# Side-chain requirements at a nanobody interface with a T9SS sorting domain

The surface that the nanobody covers consists of several β-strands and their adjoining loops, with exposed hydrophobic side chains bordered by lysines. It belongs to a T9SS type A sorting domain-containing protein from Flavobacterium, of which the sequence may represent one domain.

Target sequence: MSFDVQVAIALSPNPSNGELIKINSNLELDVIELYAVNGQLVQKIEQPTRVGEVYELKNLEKGFYLAKITTGAQSVIKKIIVQ

Starting nanobody: QVQLVESGGGSVQAGGSLRLSCAASGNTSRILTIGWFRQAPGKEREGVAALISMDGYIYYADSVKGRFTVSLDNAKNTVYLQMNSLKPEDTALYYCAAMARRYPPGSSKFEIEAYWGQGTQVTVSA

Backbone model:
Amino acid sequence: MSFDVQVAIALSPNPSNGELIKINSNLELDVIELYAVNGQLVQKIEQPTRVGEVYELKNLEKGFYLAKITTGAQSVIKKIIVQ
Amino acid sequence: QVQLVESGGGSVQAGGSLRLSCAASGNTSRILTIGWFRQAPGKEREGVAALISMDGYIYYADSVKGRFTVSLDNAKNTVYLQMNSLKPEDTALYYCAAMARRYPPGSSKFEIEAYWGQGTQVTVSA
Repeated sequence: MSFDVQVAIALSPNPSNGELIKINSNLELDVIELYAVNGQLVQKIEQPTRVGEVYELKNLEKGFYLAKITTGAQSVIKKIIVQ
Repeated sequence: QVQLVESGGGSVQAGGSLRLSCAASGNTSRILTIGWFRQAPGKEREGVAALISMDGYIYYADSVKGRFTVSLDNAKNTVYLQMNSLKPEDTALYYCAAMARRYPPGSSKFEIEAYWGQGTQVTVSA
């Protein structure tokens, strides 16, 4: 049974107040990149650390973001809403 | 790799309506977001509204919620911004913008790149 990488990576809470967003995945994530709606890269996390199956994004300002998450040879896009 | 052309700007009295169009061409299947920004003289460019292609979510800035509506004509690759109840503070140069996947030569991984139109002027008089 094939597993979609989009489904294997879950973010919560979303929407968020921006203080803490948890990324749940049993995959080893190589890079997390956050883009603002204007296309500006606002944060890049290489070799993010995890505790168990959780990676953390902290202290995001209000707004809309796209997260480009790279694992192995794949990259996926997740949306993030901070309000 | 993505070209964006805006139209529909003009002058209107406060309380009036305008509809902006943004025609997209090129590698449109790679678009992740497409939407609208505006810049008034002496102010920073700000996001107005954007359509997120992956799930159809539409983001609106607080200042335009309830007054502006985004819609899409897939057959024409065109995104519309219906602007109702216009106020003088909506006066600005309105840009269509998109984020899209870009695949560098010899790579199966993509980068995110932003594309911008040339802008269309909206002027709202008191």

Numbering runs sequentially along each chain and follows no antibody scheme. All structures and binding changes come from a prediction model's assessment of each variant, not from measurement.

Initially, the binder's CDR1 rests on target L66 and I77, and CDR2 covers target F64, I77, K79 and I81. CDR3 stretches from the target's V37 loop to its A73 loop, while framework F37 and W116 also meet the V37 loop. Each step alters the current lead, the best design so far, which at first is the starting nanobody.

## The strand face and its flanking loops

The first step replaces Y with D at position 57 and F with D at position 110, giving a much poorer predicted binder. Previously, binder Y57 lies against target K79 and I81, while F110 covers target K68, S75 and I77 and hydrogen-bonds to K68 through its backbone. The variant cannot be placed reliably. Aspartate might seem suited to these lysines, but it probably cannot substitute for the broad nonpolar surface of a ring.

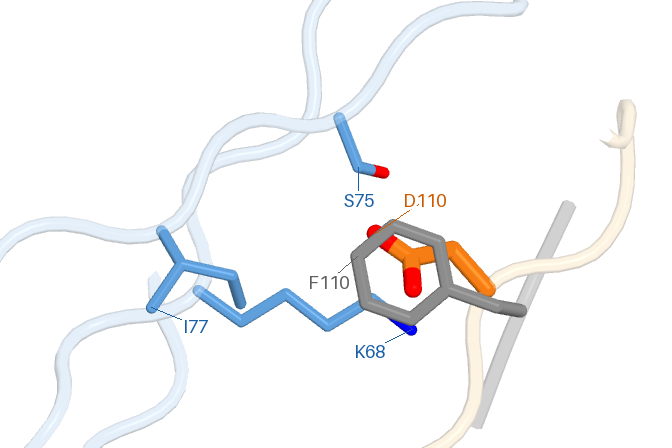
F to D at position 110 beside target K68, S75 and I77, with the old side chain gray, the new one orange and the target's residues blue. The close-ups each come from a single predicted structure, whose polar contacts are dashed; a bond that most other predictions lack is treated as absent in the text.

With M to I at position 54, the design is neither a better nor a poorer predicted binder, and the lead stands. Methionine rests on target I77, whereas isoleucine only grazes it, and binder S108 gains a hydrogen bond to the backbone of target A73. Close packing at 54 appears dispensable, or its loss is offset.

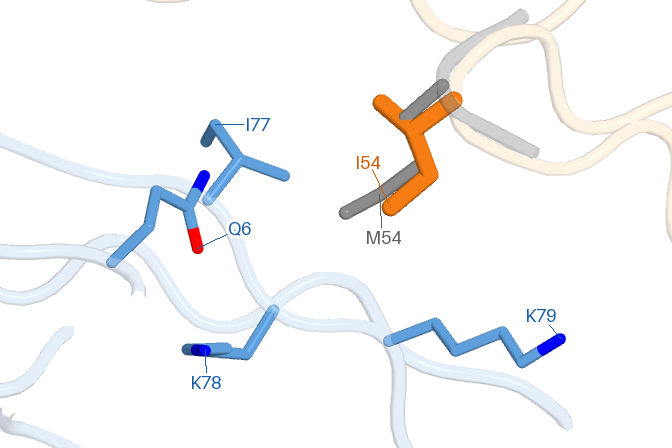
M to I at position 54, with target Q6, I77, K78 and K79.

Replacing D with I at position 55 and Y with I at position 57 yields a poorer predicted binder. In the lead, both residues meet target K79, the aspartate through a salt bridge. The variant's placement is uncertain, but isoleucine offers neither a countercharge nor a flat ring, so either loss could matter.

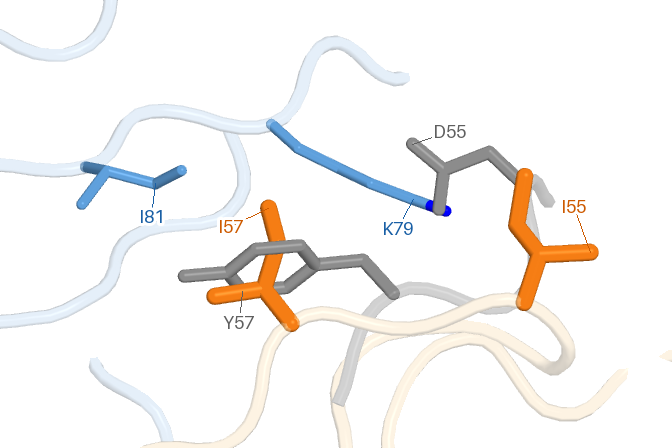
D to I at position 55 and Y to I at position 57, near target K79 and I81.

The next step, S to L at position 108 with K to L at position 109, produces a better predicted binder that becomes the current lead. Binder K109 touches target A73 and hydrogen-bonds to the backbone of G72; leucine gives up that bond but lies against both A73 and Q74. Nonpolar coverage may suit this loop better than another charge near a lysine-rich face. Neither residue at 108 makes a persistent contact, though the two contributions cannot be separated.

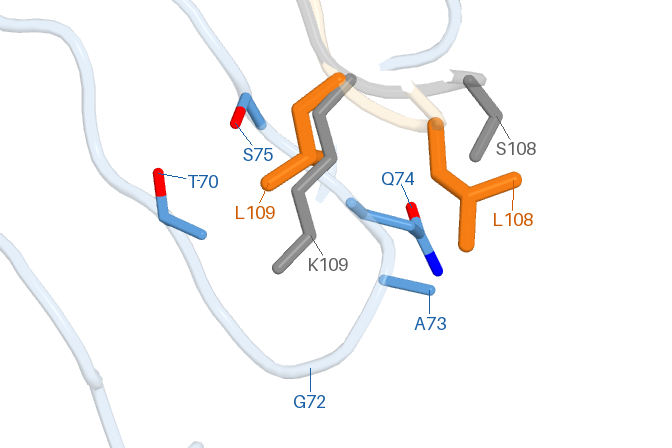
S to L at position 108 and K to L at position 109, beside target T70 and G72 to S75.

A much poorer predicted binder results from Y to F at position 57 with F to P at position 110, and no dependable arrangement is found. Phenylalanine retains the ring that meets target K79 and I81. Proline removes the ring covering target K68, S75 and I77 and lacks a backbone NH, making it the likelier cause, although it is not tested alone.

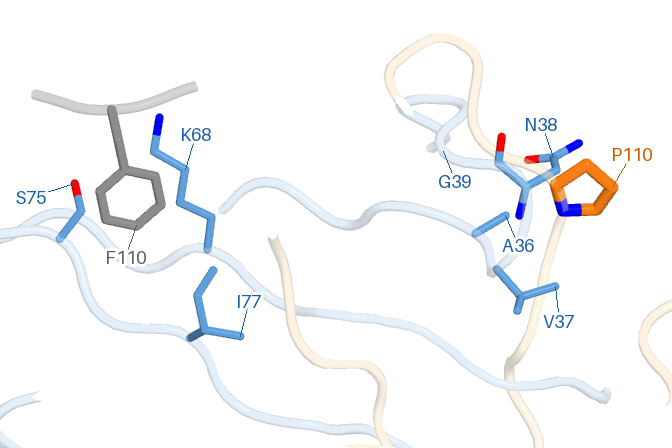
F to P at position 110, overlaid on the earlier design's pose, with target A36 to G39, K68, S75 and I77.

Changing M to L at position 99 makes a better predicted binder, which takes over as the lead. Methionine reaches target V37, G39 and L66, while leucine keeps only V37 and G39. A shorter, less flexible side chain may fit this loop more comfortably, despite touching less of the target.

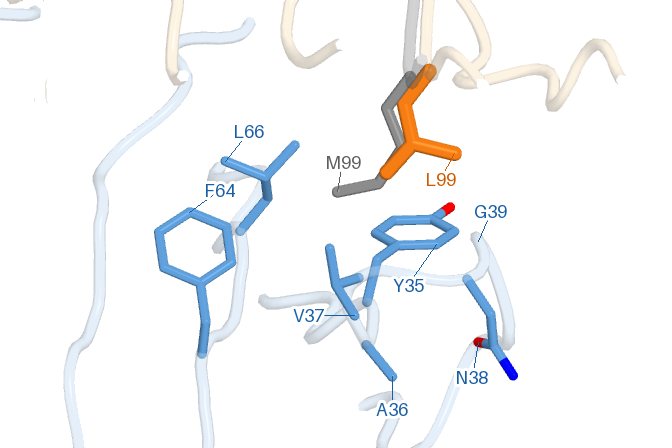
M to L at position 99, with target Y35 to G39, F64 and L66.

## CDR2 and the region around target F64, I77 and K79

With D to W at position 55 and L to V at position 109, the design is a much poorer predicted binder. Tryptophan spreads over target F64, L66 and I77 to K79, but the salt bridge to K79 disappears and binder Y57 shifts from K79 to F64. Valine preserves contact with target A73 and Q74, and binder L108 gains contacts with Q74 and S75. The lost charge pair and displaced tyrosine plausibly outweigh the added surface.

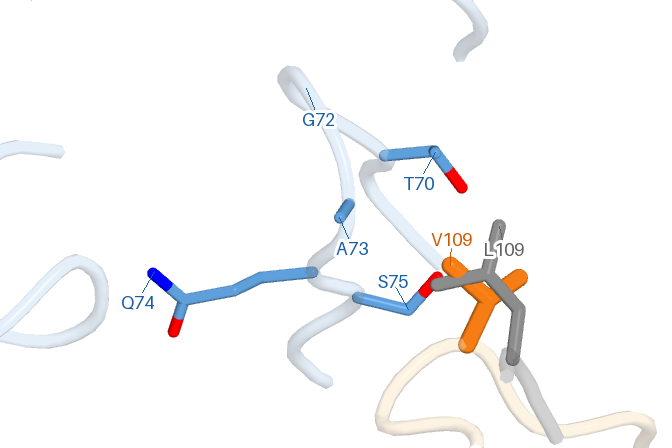
L to V at position 109, beside target T70 and G72 to S75.

G to D at position 56, combined with Y to F at position 59, gives a poorer predicted binder. Position 56 has no lasting contact in either form, while position 59 loses its hold on target F64. Binder Y57 again moves from target K79 to F64, and a salt bridge between binder D62 and target K62 is lost. Removing a flexible glycine may reshape CDR2.

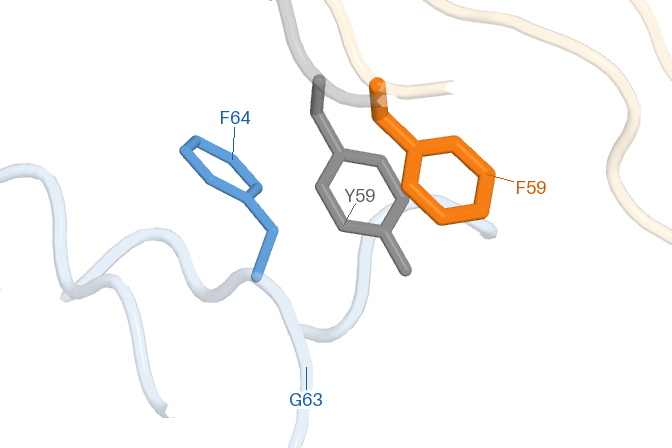
Y to F at position 59, with target G63 and F64.

The variant carrying M to L at position 54 and R to I at position 101 is a poorer predicted binder. Leucine sits against target I77, which methionine only brushes in this lead, and binder F110 gains target V76. Isoleucine loses the arginine's faint contact with I77. These small changes do not readily explain the decline.

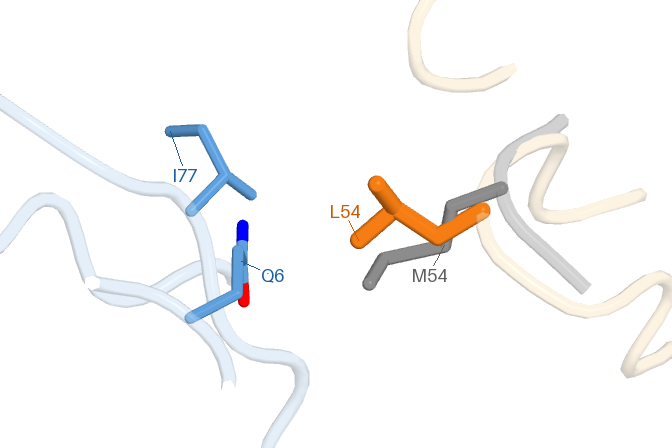
M to L at position 54, with target Q6 and I77.

Pairing Y to F at position 59 with R to I at position 101 also makes a poorer predicted binder. The ring at 59 stays on target F64, so the evident loss is again the light touch of binder R101 on target I77.

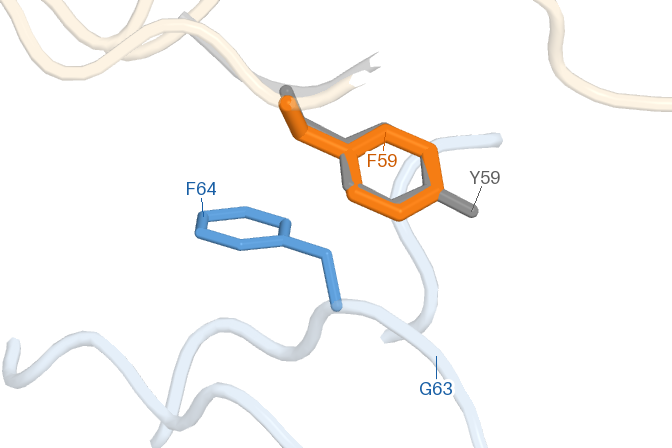
Y to F at position 59, near target G63 and F64.

When M to I at position 54 accompanies R to I at position 101, a poorer predicted binder follows. Position 54 still skims target I77 but leaves Q6, position 101 loses I77, and binder Y57 picks up target F64. Since isoleucine at 54 is neutral in the starting design and all three variants with I101 decline, arginine seems to matter, perhaps by supporting the shape of CDR3.

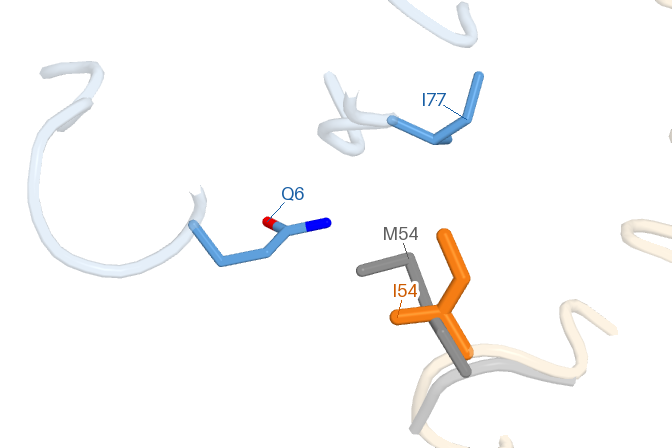
M to I at position 54, near target Q6 and I77.

## The patch around target V37 and L66, and its periphery

Returning L to M at position 99, together with S to T at position 107, gives a much poorer predicted binder. Methionine regains target L66 and binder I112 gains target K68, while position 107 remains without a stable contact. This agrees with the earlier preference for leucine, although threonine may add to the decline.

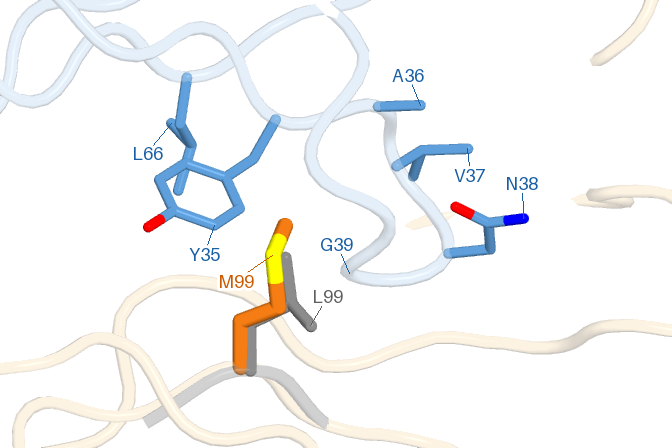
L to M at position 99, with target Y35 to G39 and L66.

L to Y at position 99 with F to M at position 110 is a much poorer predicted binder as well, lacking a credible bound position. Tyrosine may be too bulky where leucine meets target V37 and G39, and methionine may not reproduce the ring's coverage of target K68, S75 and I77.

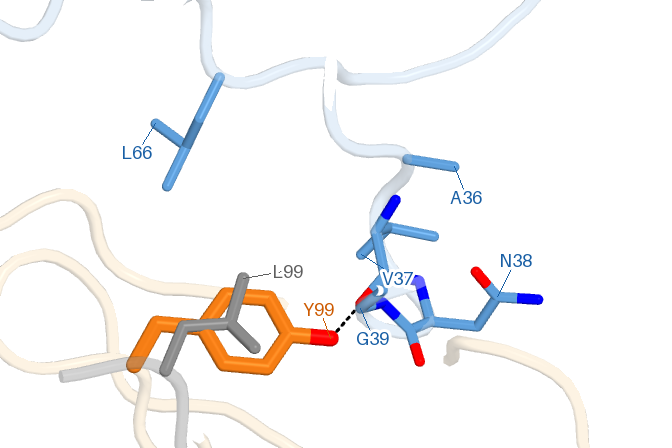
L to Y at position 99, with target A36 to G39 and L66.

On its own, T to N at position 33 makes a much poorer predicted binder. Threonine nestles against target F64 and L66, whereas asparagine makes only glancing contact with V37 and L66. CDR2 also rearranges: binder M54 reaches target K79, Y57 trades K79 for F64, and Y59 loses F64. A polar amide probably suits this hydrophobic patch less well than threonine's methyl group.

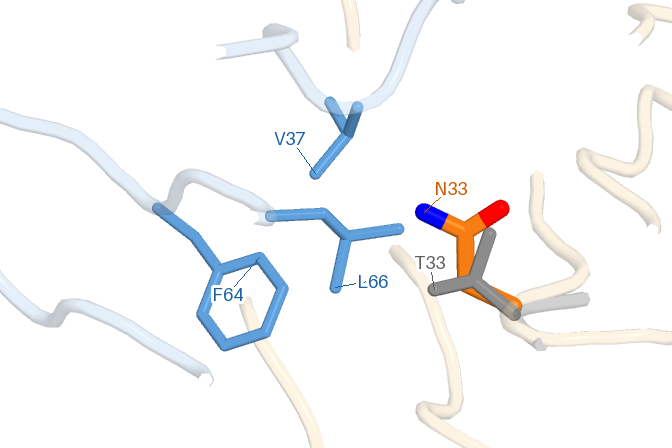
T to N at position 33, with target V37, F64 and L66.

Combining I to N at position 52 with L to F at position 99 leaves a much poorer predicted binder, whose placement is unresolved. Binder I52 normally leans on target F64, so this step both makes a hydrophobic contact polar and enlarges the residue facing target V37 and G39. Either could be responsible.

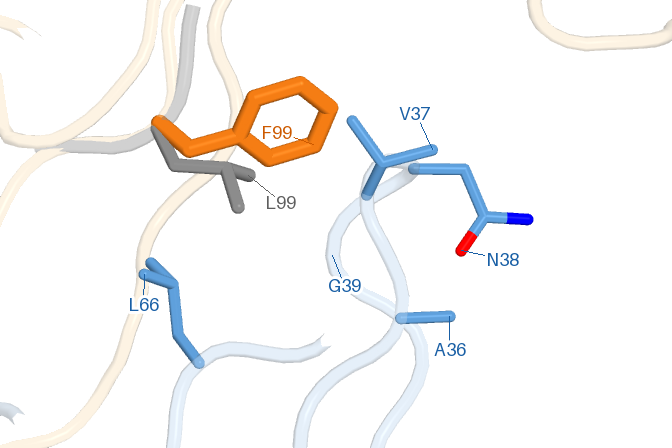
L to F at position 99, superposed on the earlier design's pose, with target A36 to G39 and L66.

The replacements L to V at position 32 and Y to V at position 57 produce a much poorer predicted binder. Valine at 32 retains target L66 and I77, but valine at 57 loses K79 and I81. Binder L99 gains target L66 and F110 gains V76, apparently without compensating for the missing ring.

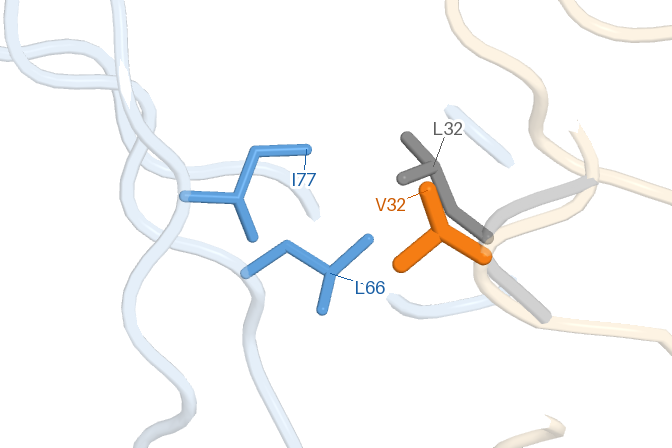
L to V at position 32, with target L66 and I77.

Y to F at position 59 with P to L at position 104 gives a better predicted binder and a new lead. Position 59 stays against target F64, and position 104 has no sustained contact before or after. Binder L108 now meets target Q74 and forms a backbone-to-backbone hydrogen bond with S75, while F110 gains target V76 and I112 loses I77. Removing proline may let CDR3 settle along this strand, but neither replacement is isolated.

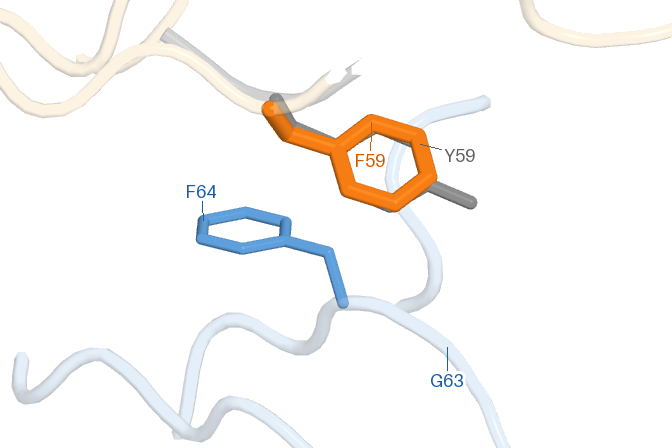
Y to F at position 59, beside target G63 and F64.

## The interface as a whole

This last lead is the best overall, a much better predicted binder than the start, with a confidently modelled interface. It carries F59, L99, L104, L108 and L109.

Final nanobody: QVQLVESGGGSVQAGGSLRLSCAASGNTSRILTIGWFRQAPGKEREGVAALISMDGYIFYADSVKGRFTVSLDNAKNTVYLQMNSLKPEDTALYYCAALARRYLPGSLLFEIEAYWGQGTQVTVSA

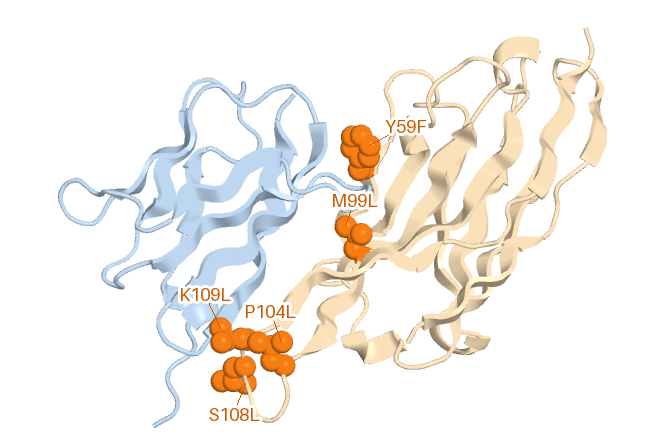
The final complex, with the target pale blue, the binder pale orange and side chains that differ from the start as orange spheres.

The predictions favor compact, largely nonpolar residues over the target's V37, F64 and L66 patch. Binder T33 and L99 have the most direct support, with L32 and I52 alongside and a ring at 59. Paired replacements suggest keeping Y57 against target K79 and I81, and F110 across target K68 and S75 to I77. Leucines at 108 and 109 accompany improved predicted binding along the A73 loop, as does leucine at 104 away from the contact surface.

The target's lysines meet acidic partners in the final model: binder D55 pairs with target K79, D62 with K62, and E111 with K68. The predictions argue against losing D55, G56 or R101, placing amides on the hydrophobic patch, putting rings at 99, or removing those at 57 and 110, although most of these cautions rest on paired changes.